Nanobody mutations against PqqD

The site on PqqD, a pyrroloquinoline quinone biosynthesis protein from Bacillales, is mostly β-strand, with hydrophobic side chains among polar and charged ones. A binder must cover the greasy surface while leaving charges and backbone groups with partners or with water. All structures and binding effects here are model predictions, and experiments might show otherwise.

Target sequence: MTQYLRMNDYESIQLDMEWIILNTDEYTLTKLNGVGGFCWSMLGTAQTVSSISEAVRREYESVDETVEADIEAFLRDMIGRGLVQYAVS

Starting nanobody sequence: QVQLQESGGGLVQPGGSLRLSCAASGDISGLKIVGWYRQAPGHQRELVAVKVGDVFTWYTESVKGRFTISRDNARKMVYLQMNSLKPEDTAVYYCNAAPLPDYTRLMSPDNYWGQGTQVTVSS

Computed backbone of the complex, before any changes:
């Protein structure tokens, strides 16, 4: 199964349930809140789409049947921003 | 809608100090991101410091401990205090202000930019 892990190289701060992440290679700023911030917190350790989706279902009462697809899209976006990487086993 | 104008640049000897000011034409309280950038001749513009609200401040490694970014919303000002200046700090300095969306490119030409102020550090 594909595993994902956040990059540890960038300056970031967590306040409440929000994250602010500075990518110093491309000079971008990403703010994550809600489900995105929750997922980002989990990505401090290697995760799969399934493990994140299961955790989102446990944490949030009203989760659509599209959660796996939404997590996949989020991870693709974060990889495109250089903030998430594939984990090496 | 918001126009930014830098001032406070000049010629200074190594070890000296300057305070750069960035005056905004209107209210900047909703522009959570403020930043200072510099461009030396023959180099790309680089991020020097960025401040997001009251919770996140970052400085490029070469200026840590020497430079301080701050803001005063009542006066519509952004500042860069530059201490212990070195010749390698010589550049045109630009200020920038932007709202805080979920994703932004800090160097976007669509952000609010000033026209720059020259800082020259030489003996």

Numbering runs sequentially along each chain, without an antibody scheme. In the starting model, the binder's CDR3 paired backbone to backbone with the target strand from Y27 to K31, while CDR2 covered a patch around target I20 and L22. Each trial mutated the reference, meaning the best binder so far, and was compared with it.

1. Carrying L100->I, D102->E and L106->S, the binder was predicted to attach far less firmly. No reliable pose emerged. In CDR3, L100 had rested on target K31, D102 had hydrogen-bonded to the K31 backbone, and L106 had paired with target Y27 while packing against Y27 and L29. Serine would leave that hydrophobic surface exposed, one possible cause. The starting design remained the reference.

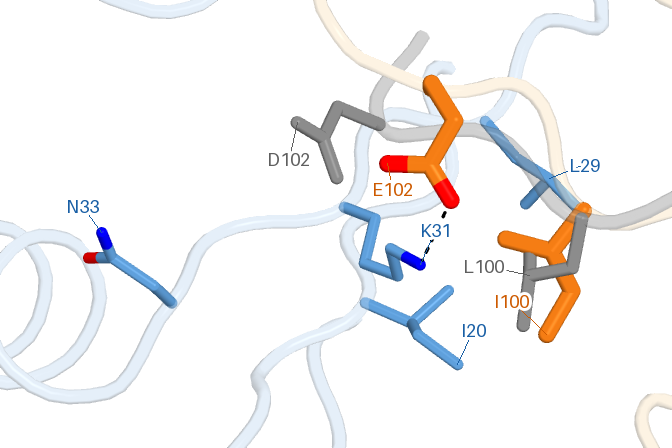
Binder D102->E and L100->I near target I20, L29 and K31, with old side chains gray, new ones orange and target residues blue. In every panel, a dashed line is a polar contact in that particular model; some don't hold up in repeat predictions, and the text doesn't count them.

2. With W58->F, T104->A and L106->I in place, modelled binding was far worse. The complex became uncertain, and the mutations were dropped. CDR2's W58 had covered target E11, L22 and T24, and CDR3's T104 had paired with the backbone of target L29. Phenylalanine offers less surface, and alanine favors strands less than threonine, so either might have contributed alongside the reshaped 106.

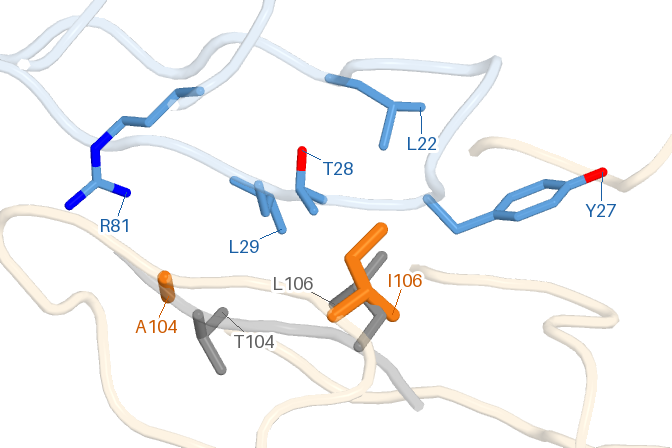
Binder L106->I and T104->A near target L22, Y27, T28 and L29.

3. Introducing D102->E and M107->W sharply decreased predicted affinity. The model could not place the binder with confidence, and neither mutation was kept. CDR3's flexible M107 had lain against target Y27, where a rigid indole may not have fitted. Glutamate could in principle have preserved the backbone bond to target K31.

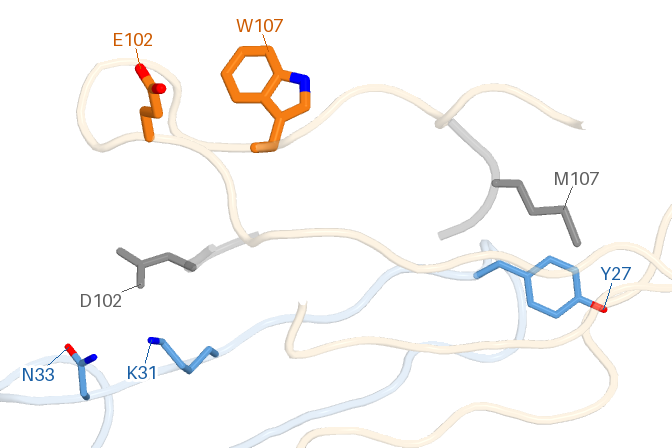
Binder M107->W and D102->E, overlaid on the reference pose near target Y27 and K31.

4. Incorporating V55->Y, L100->D and Y103->F left expected affinity about the same. In CDR2, Y55 kept the contact with target L15 and added I20. Binder D100 formed a salt bridge with target K31, and F103 lay against target T28 and R81 as tyrosine had. Binder F56, however, lost target S12. Gains and losses may have cancelled, and the reference stood.

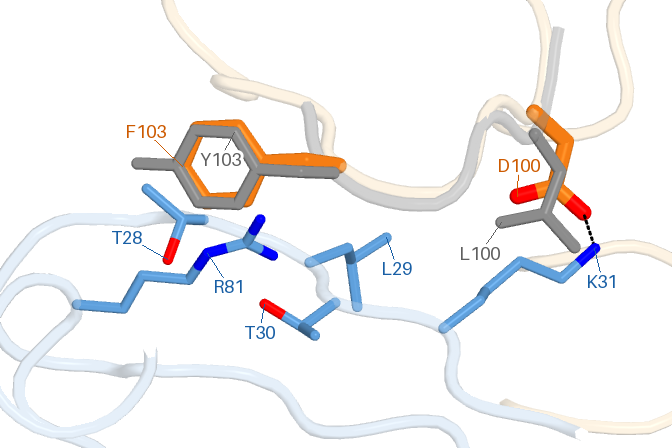
Binder Y103->F and L100->D near target T28, K31 and R81.

5. When V50->P, F56->L and D102->E went in, predicted affinity rose. In CDR2, P50 only grazed target L22, as valine had. L56 kept target I13 and I20 but gave up phenylalanine's contacts with E11, S12 and L22. Binder E102 retained the backbone pairing with target K31 and gained a backbone hydrogen bond to target R81. A better-seated CDR3 may have outweighed the lost coverage, though no mutation was isolated. This variant became the reference.

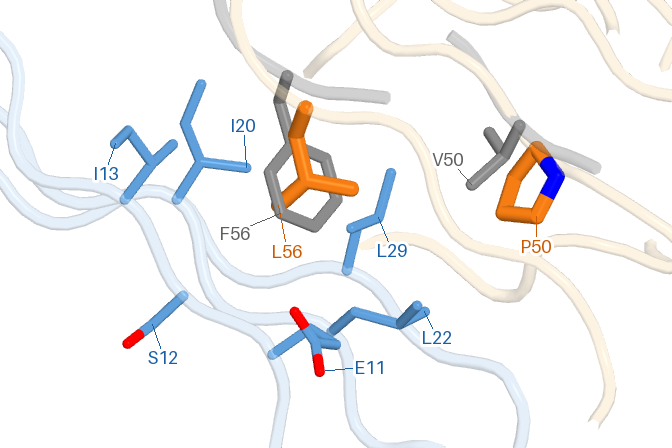
Binder F56->L and V50->P near target S12, I13, I20 and L22.

6. Carrying I33->K, V55->D and L106->V, the binder was expected to hold far less firmly. It had no dependable pose and was discarded. CDR1's I33 had touched target L29, and binder V55 had touched target I13 and L15. Charges facing these hydrocarbons would be costly to strip of water, and the shorter V106 might not have reached across target Y27 and L29.

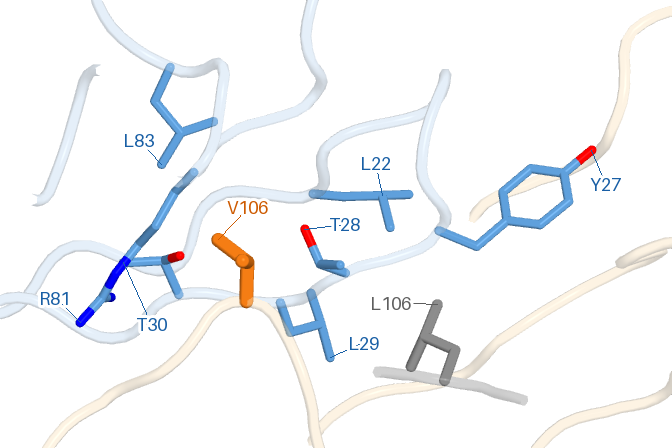
Binder L106->V, overlaid on the reference pose near target Y27 and L29.

7. With L56->E, Y103->F and L106->I in place, the model indicated far worse binding. No convincing complex formed, so the reference stayed. Glutamate put a charge where leucine had met target I13 and I20, and isoleucine moved the side-chain branch nearer the backbone paired with target Y27. Both seemed likelier causes than F103, which had been accommodated in trial 4.

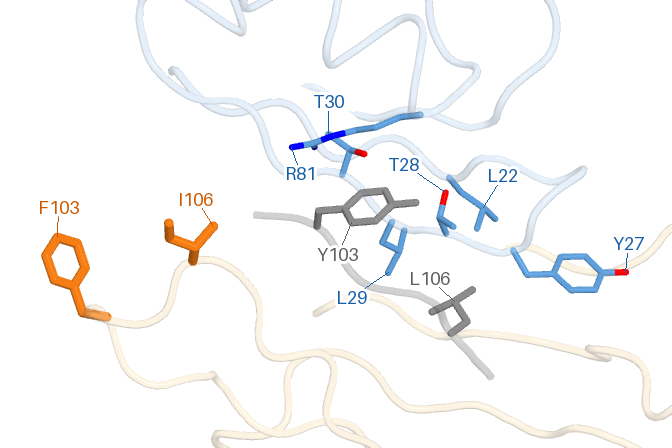
Binder L106->I and Y103->F, overlaid on the reference pose near target Y27, T28, L29 and R81.

8. Introducing K32->D and G53->L increased predicted affinity. CDR1 position 32 made no lasting target contact before or after. In CDR2, G53 had made none either, but L53 reached target I20, and binder L56 regained target S12. Fuller hydrophobic coverage was a reasonable explanation, although the charge reversal could have acted indirectly. Both mutations entered the reference.

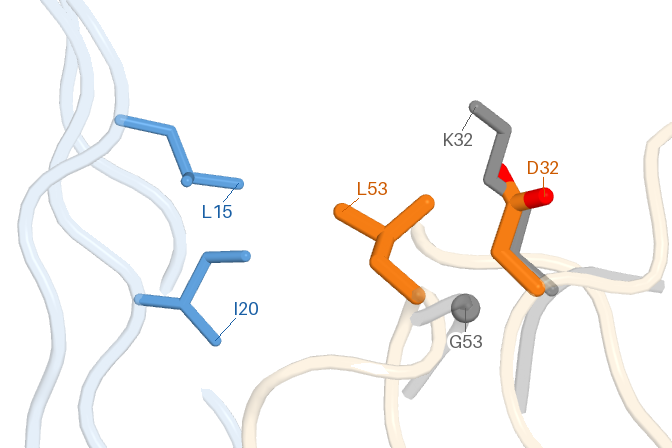
Binder G53->L and K32->D, with target L15 and I20.

9. Incorporating L56->Y and L106->Y greatly reduced computed affinity. The binder's placement became unreliable, and the pair was rejected. In the reference model, L56 spanned target E11, S12, I13, I20 and L22, while L106 lay on target Y27 and L29. Tyrosine's bulk and hydroxyl may have suited one or both sites poorly.

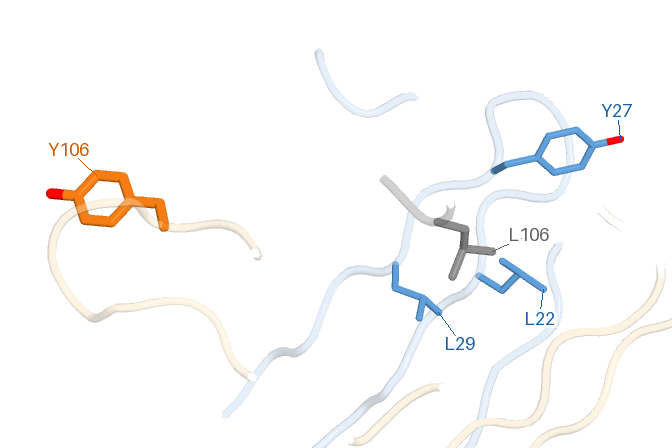
Binder L106->Y, overlaid on the reference pose near target L22, Y27 and L29.

10. When V52->T, E102->Y and M107->I went in, predicted affinity fell steeply. No pose was trustworthy, and the reference was unchanged. CDR2's V52 had sat against target I20 and L29, an unfavorable setting for threonine's hydroxyl. The other mutations removed an acid near target K31 and put a stiffer side chain against target Y27. Their shares could not be separated.

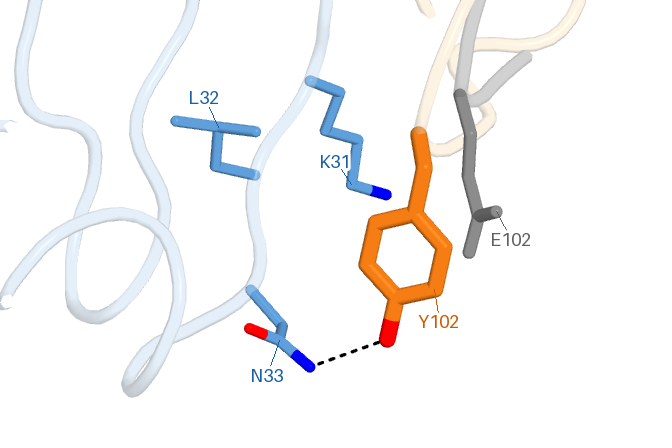
Binder E102->Y near target K31, L32 and N33.

11. Carrying L53->V, L100->N and Y103->S, the binder was predicted to attach far more weakly. It lacked a well-defined pose and was set aside. Binder L53 had covered target I20, L100 had met I20, L29 and K31, and Y103 had met T28 and R81. Each replacement was smaller or more polar, probably thinning the packing in both loops.

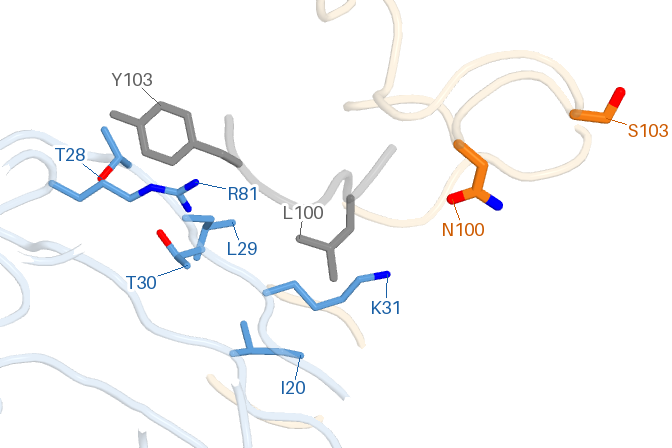
Binder L100->N and Y103->S, overlaid on the reference pose near target T28, L29, K31 and R81.

12. With L56->F and Y103->I in place, modelled binding was far worse. Binder F56 kept target E11, I13, I20 and L22 but lost S12, I103 still met target T28 and R81, and binder L100 lost target L29. These modest shifts did not fully explain the drop, though isoleucine lacks a flat ring to lay against arginine. Neither mutation was retained.

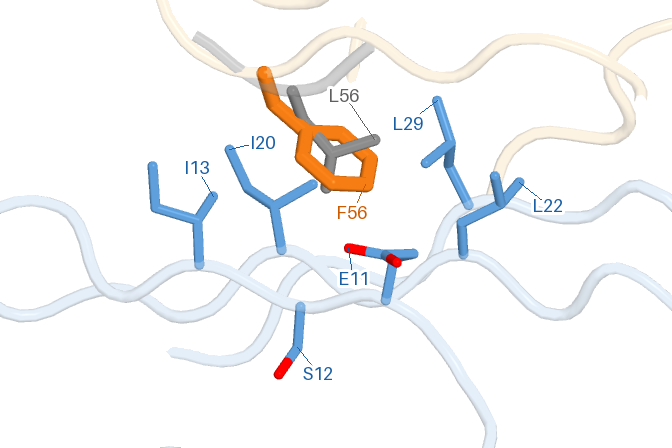
Binder L56->F near target E11, S12, I13, I20 and L22.

13. Introducing I33->H, E102->D and L106->I markedly decreased expected affinity. The docking was uncertain, and the reference held. Histidine brought polarity to the contact with target L29, and I106 again altered the fit on target Y27 and L29. Aspartate had paired with target K31 in the starting design, making it a less obvious cause.

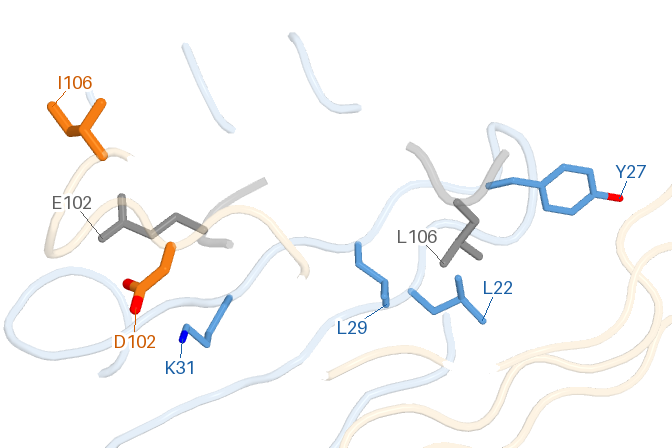
Binder L106->I and E102->D, overlaid on the reference pose near target Y27, L29 and K31.

14. Incorporating E102->D and Y103->F greatly reduced predicted affinity. No credible pose remained, and both were dropped. The old residues had paired with target K31 and packed against target T28 and R81. Both replacements had made those same contacts in trial 4, so the contacts offered no explanation, and the surrounding sequence presumably mattered.

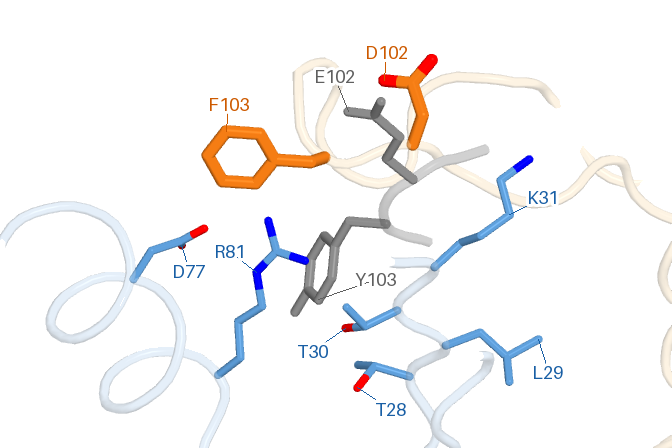
Binder Y103->F and E102->D, overlaid on the reference pose near target T28, K31 and R81.

15. When I33->F and Y103->H went in, computed affinity fell sharply. Binder F33 still touched target L29, and H103 kept its packing on target T28 and R81 while adding hydrogen bonds to T30 and R81. However, binder L56 lost target S12 and binder L100 lost target K31. The new bonds apparently did not repay the disturbed packing, and the variant was not kept.

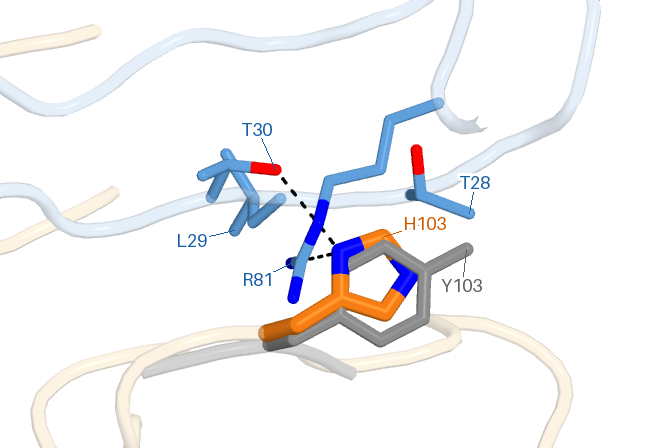
Binder Y103->H near target T28, T30 and R81.

16. Carrying P101->G and E102->D, the binder was predicted to attach more firmly. In CDR3, G101 only brushed target K31, as proline had. D102 kept the backbone pairing with K31 and made a backbone hydrogen bond to target R81. Since E102->D had also appeared in the losses of trials 13 and 14, glycine's flexibility may have let the loop settle, though it was never tried alone. This variant became the reference.

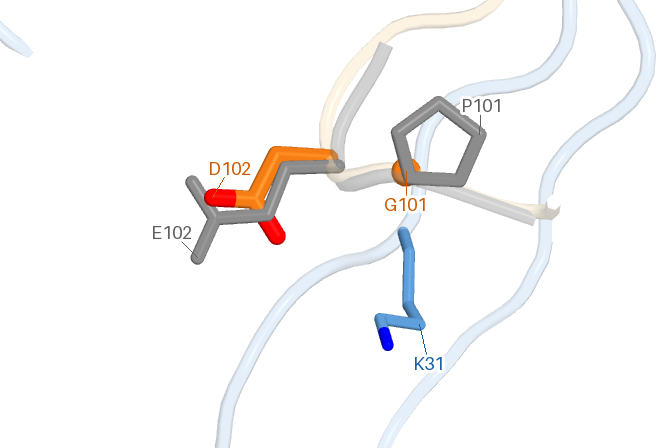
Binder E102->D and P101->G beside target K31.

17. With L100->N, D102->Q and Y103->N in place, predicted binding was far worse. Binder N100 lost target L29 and only skimmed I20 and K31. Q102 kept the K31 pairing but lost the bond to target R81. N103 hydrogen-bonded to target T30 and R81 but no longer packed on T28. Binder V52 and V55 also lost target I20 and I13, respectively. Polar bonds again seemed a poor trade for packing, and the reference stood.

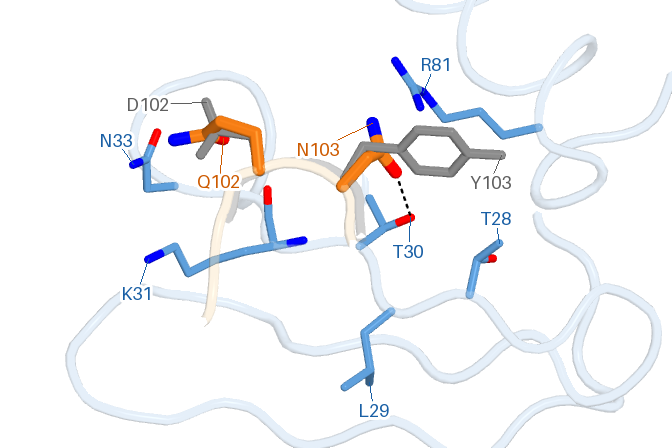
Binder Y103->N and D102->Q near target T28, T30, K31 and R81.

18. Introducing L100->Q and L106->F strongly decreased modelled affinity. The model found no secure pose, and both were rejected. Glutamine replaced leucine's hydrocarbon against target L29 and K31 without offering the charge that D100 had. Phenylalanine may have been the wrong shape for target Y27 and L29.

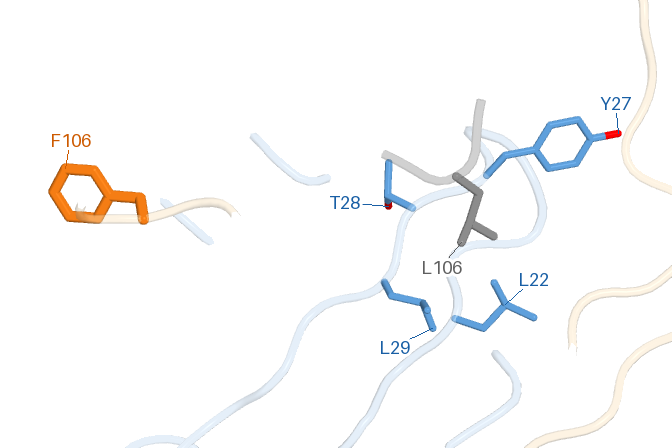
Binder L106->F, overlaid on the reference pose near target Y27 and L29.

The best design was that of trial 16, with a confidently modelled interface and far better predicted binding than the start. It carried K32->D, V50->P, G53->L, F56->L and P101->G, with position 102 back at aspartate.

Final sequence: QVQLQESGGGLVQPGGSLRLSCAASGDISGLDIVGWYRQAPGHQRELVAPKVLDVLTWYTESVKGRFTISRDNARKMVYLQMNSLKPEDTAVYYCNAAPLGDYTRLMSPDNYWGQGTQVTVSS

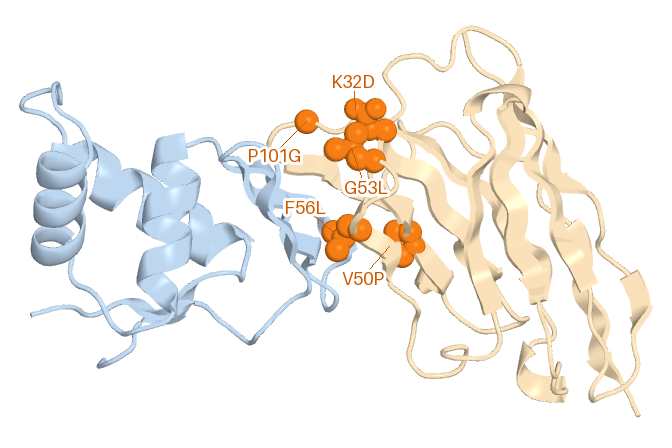
The whole final complex, with the target pale blue, the binder pale orange and side chains that differ from the start as orange spheres.

The predictions favored a CDR3 whose D102, T104 and L106 paired with the backbone of target K31, L29 and Y27. They favored an acid at binder 102, with aspartate doing best beside G101, and tyrosine at 103 against target T28 and R81. Every variant that replaced L106 lost a reliable pose, although each also carried other mutations.

Around this strand, the predictions favored hydrophobic cover: binder I33, V52 and L100 on target L29, framework L47 and CDR3 M107 on target Y27, V55 and L56 on the patch of target I13, L15 and I20, and W58 over target E11, L22 and T24. Binder L53 arrived with a gain, but its contact with target I20 was not a steady feature of the final model. With the caution that mutations always came in groups, the predictions argued against polar or charged side chains at binder 33, 52, 55 and 56, reshaping 106 or 107, and trading packing at 100 and 103 for small polar groups. D100, which could pair with target K31, was the tolerated exception.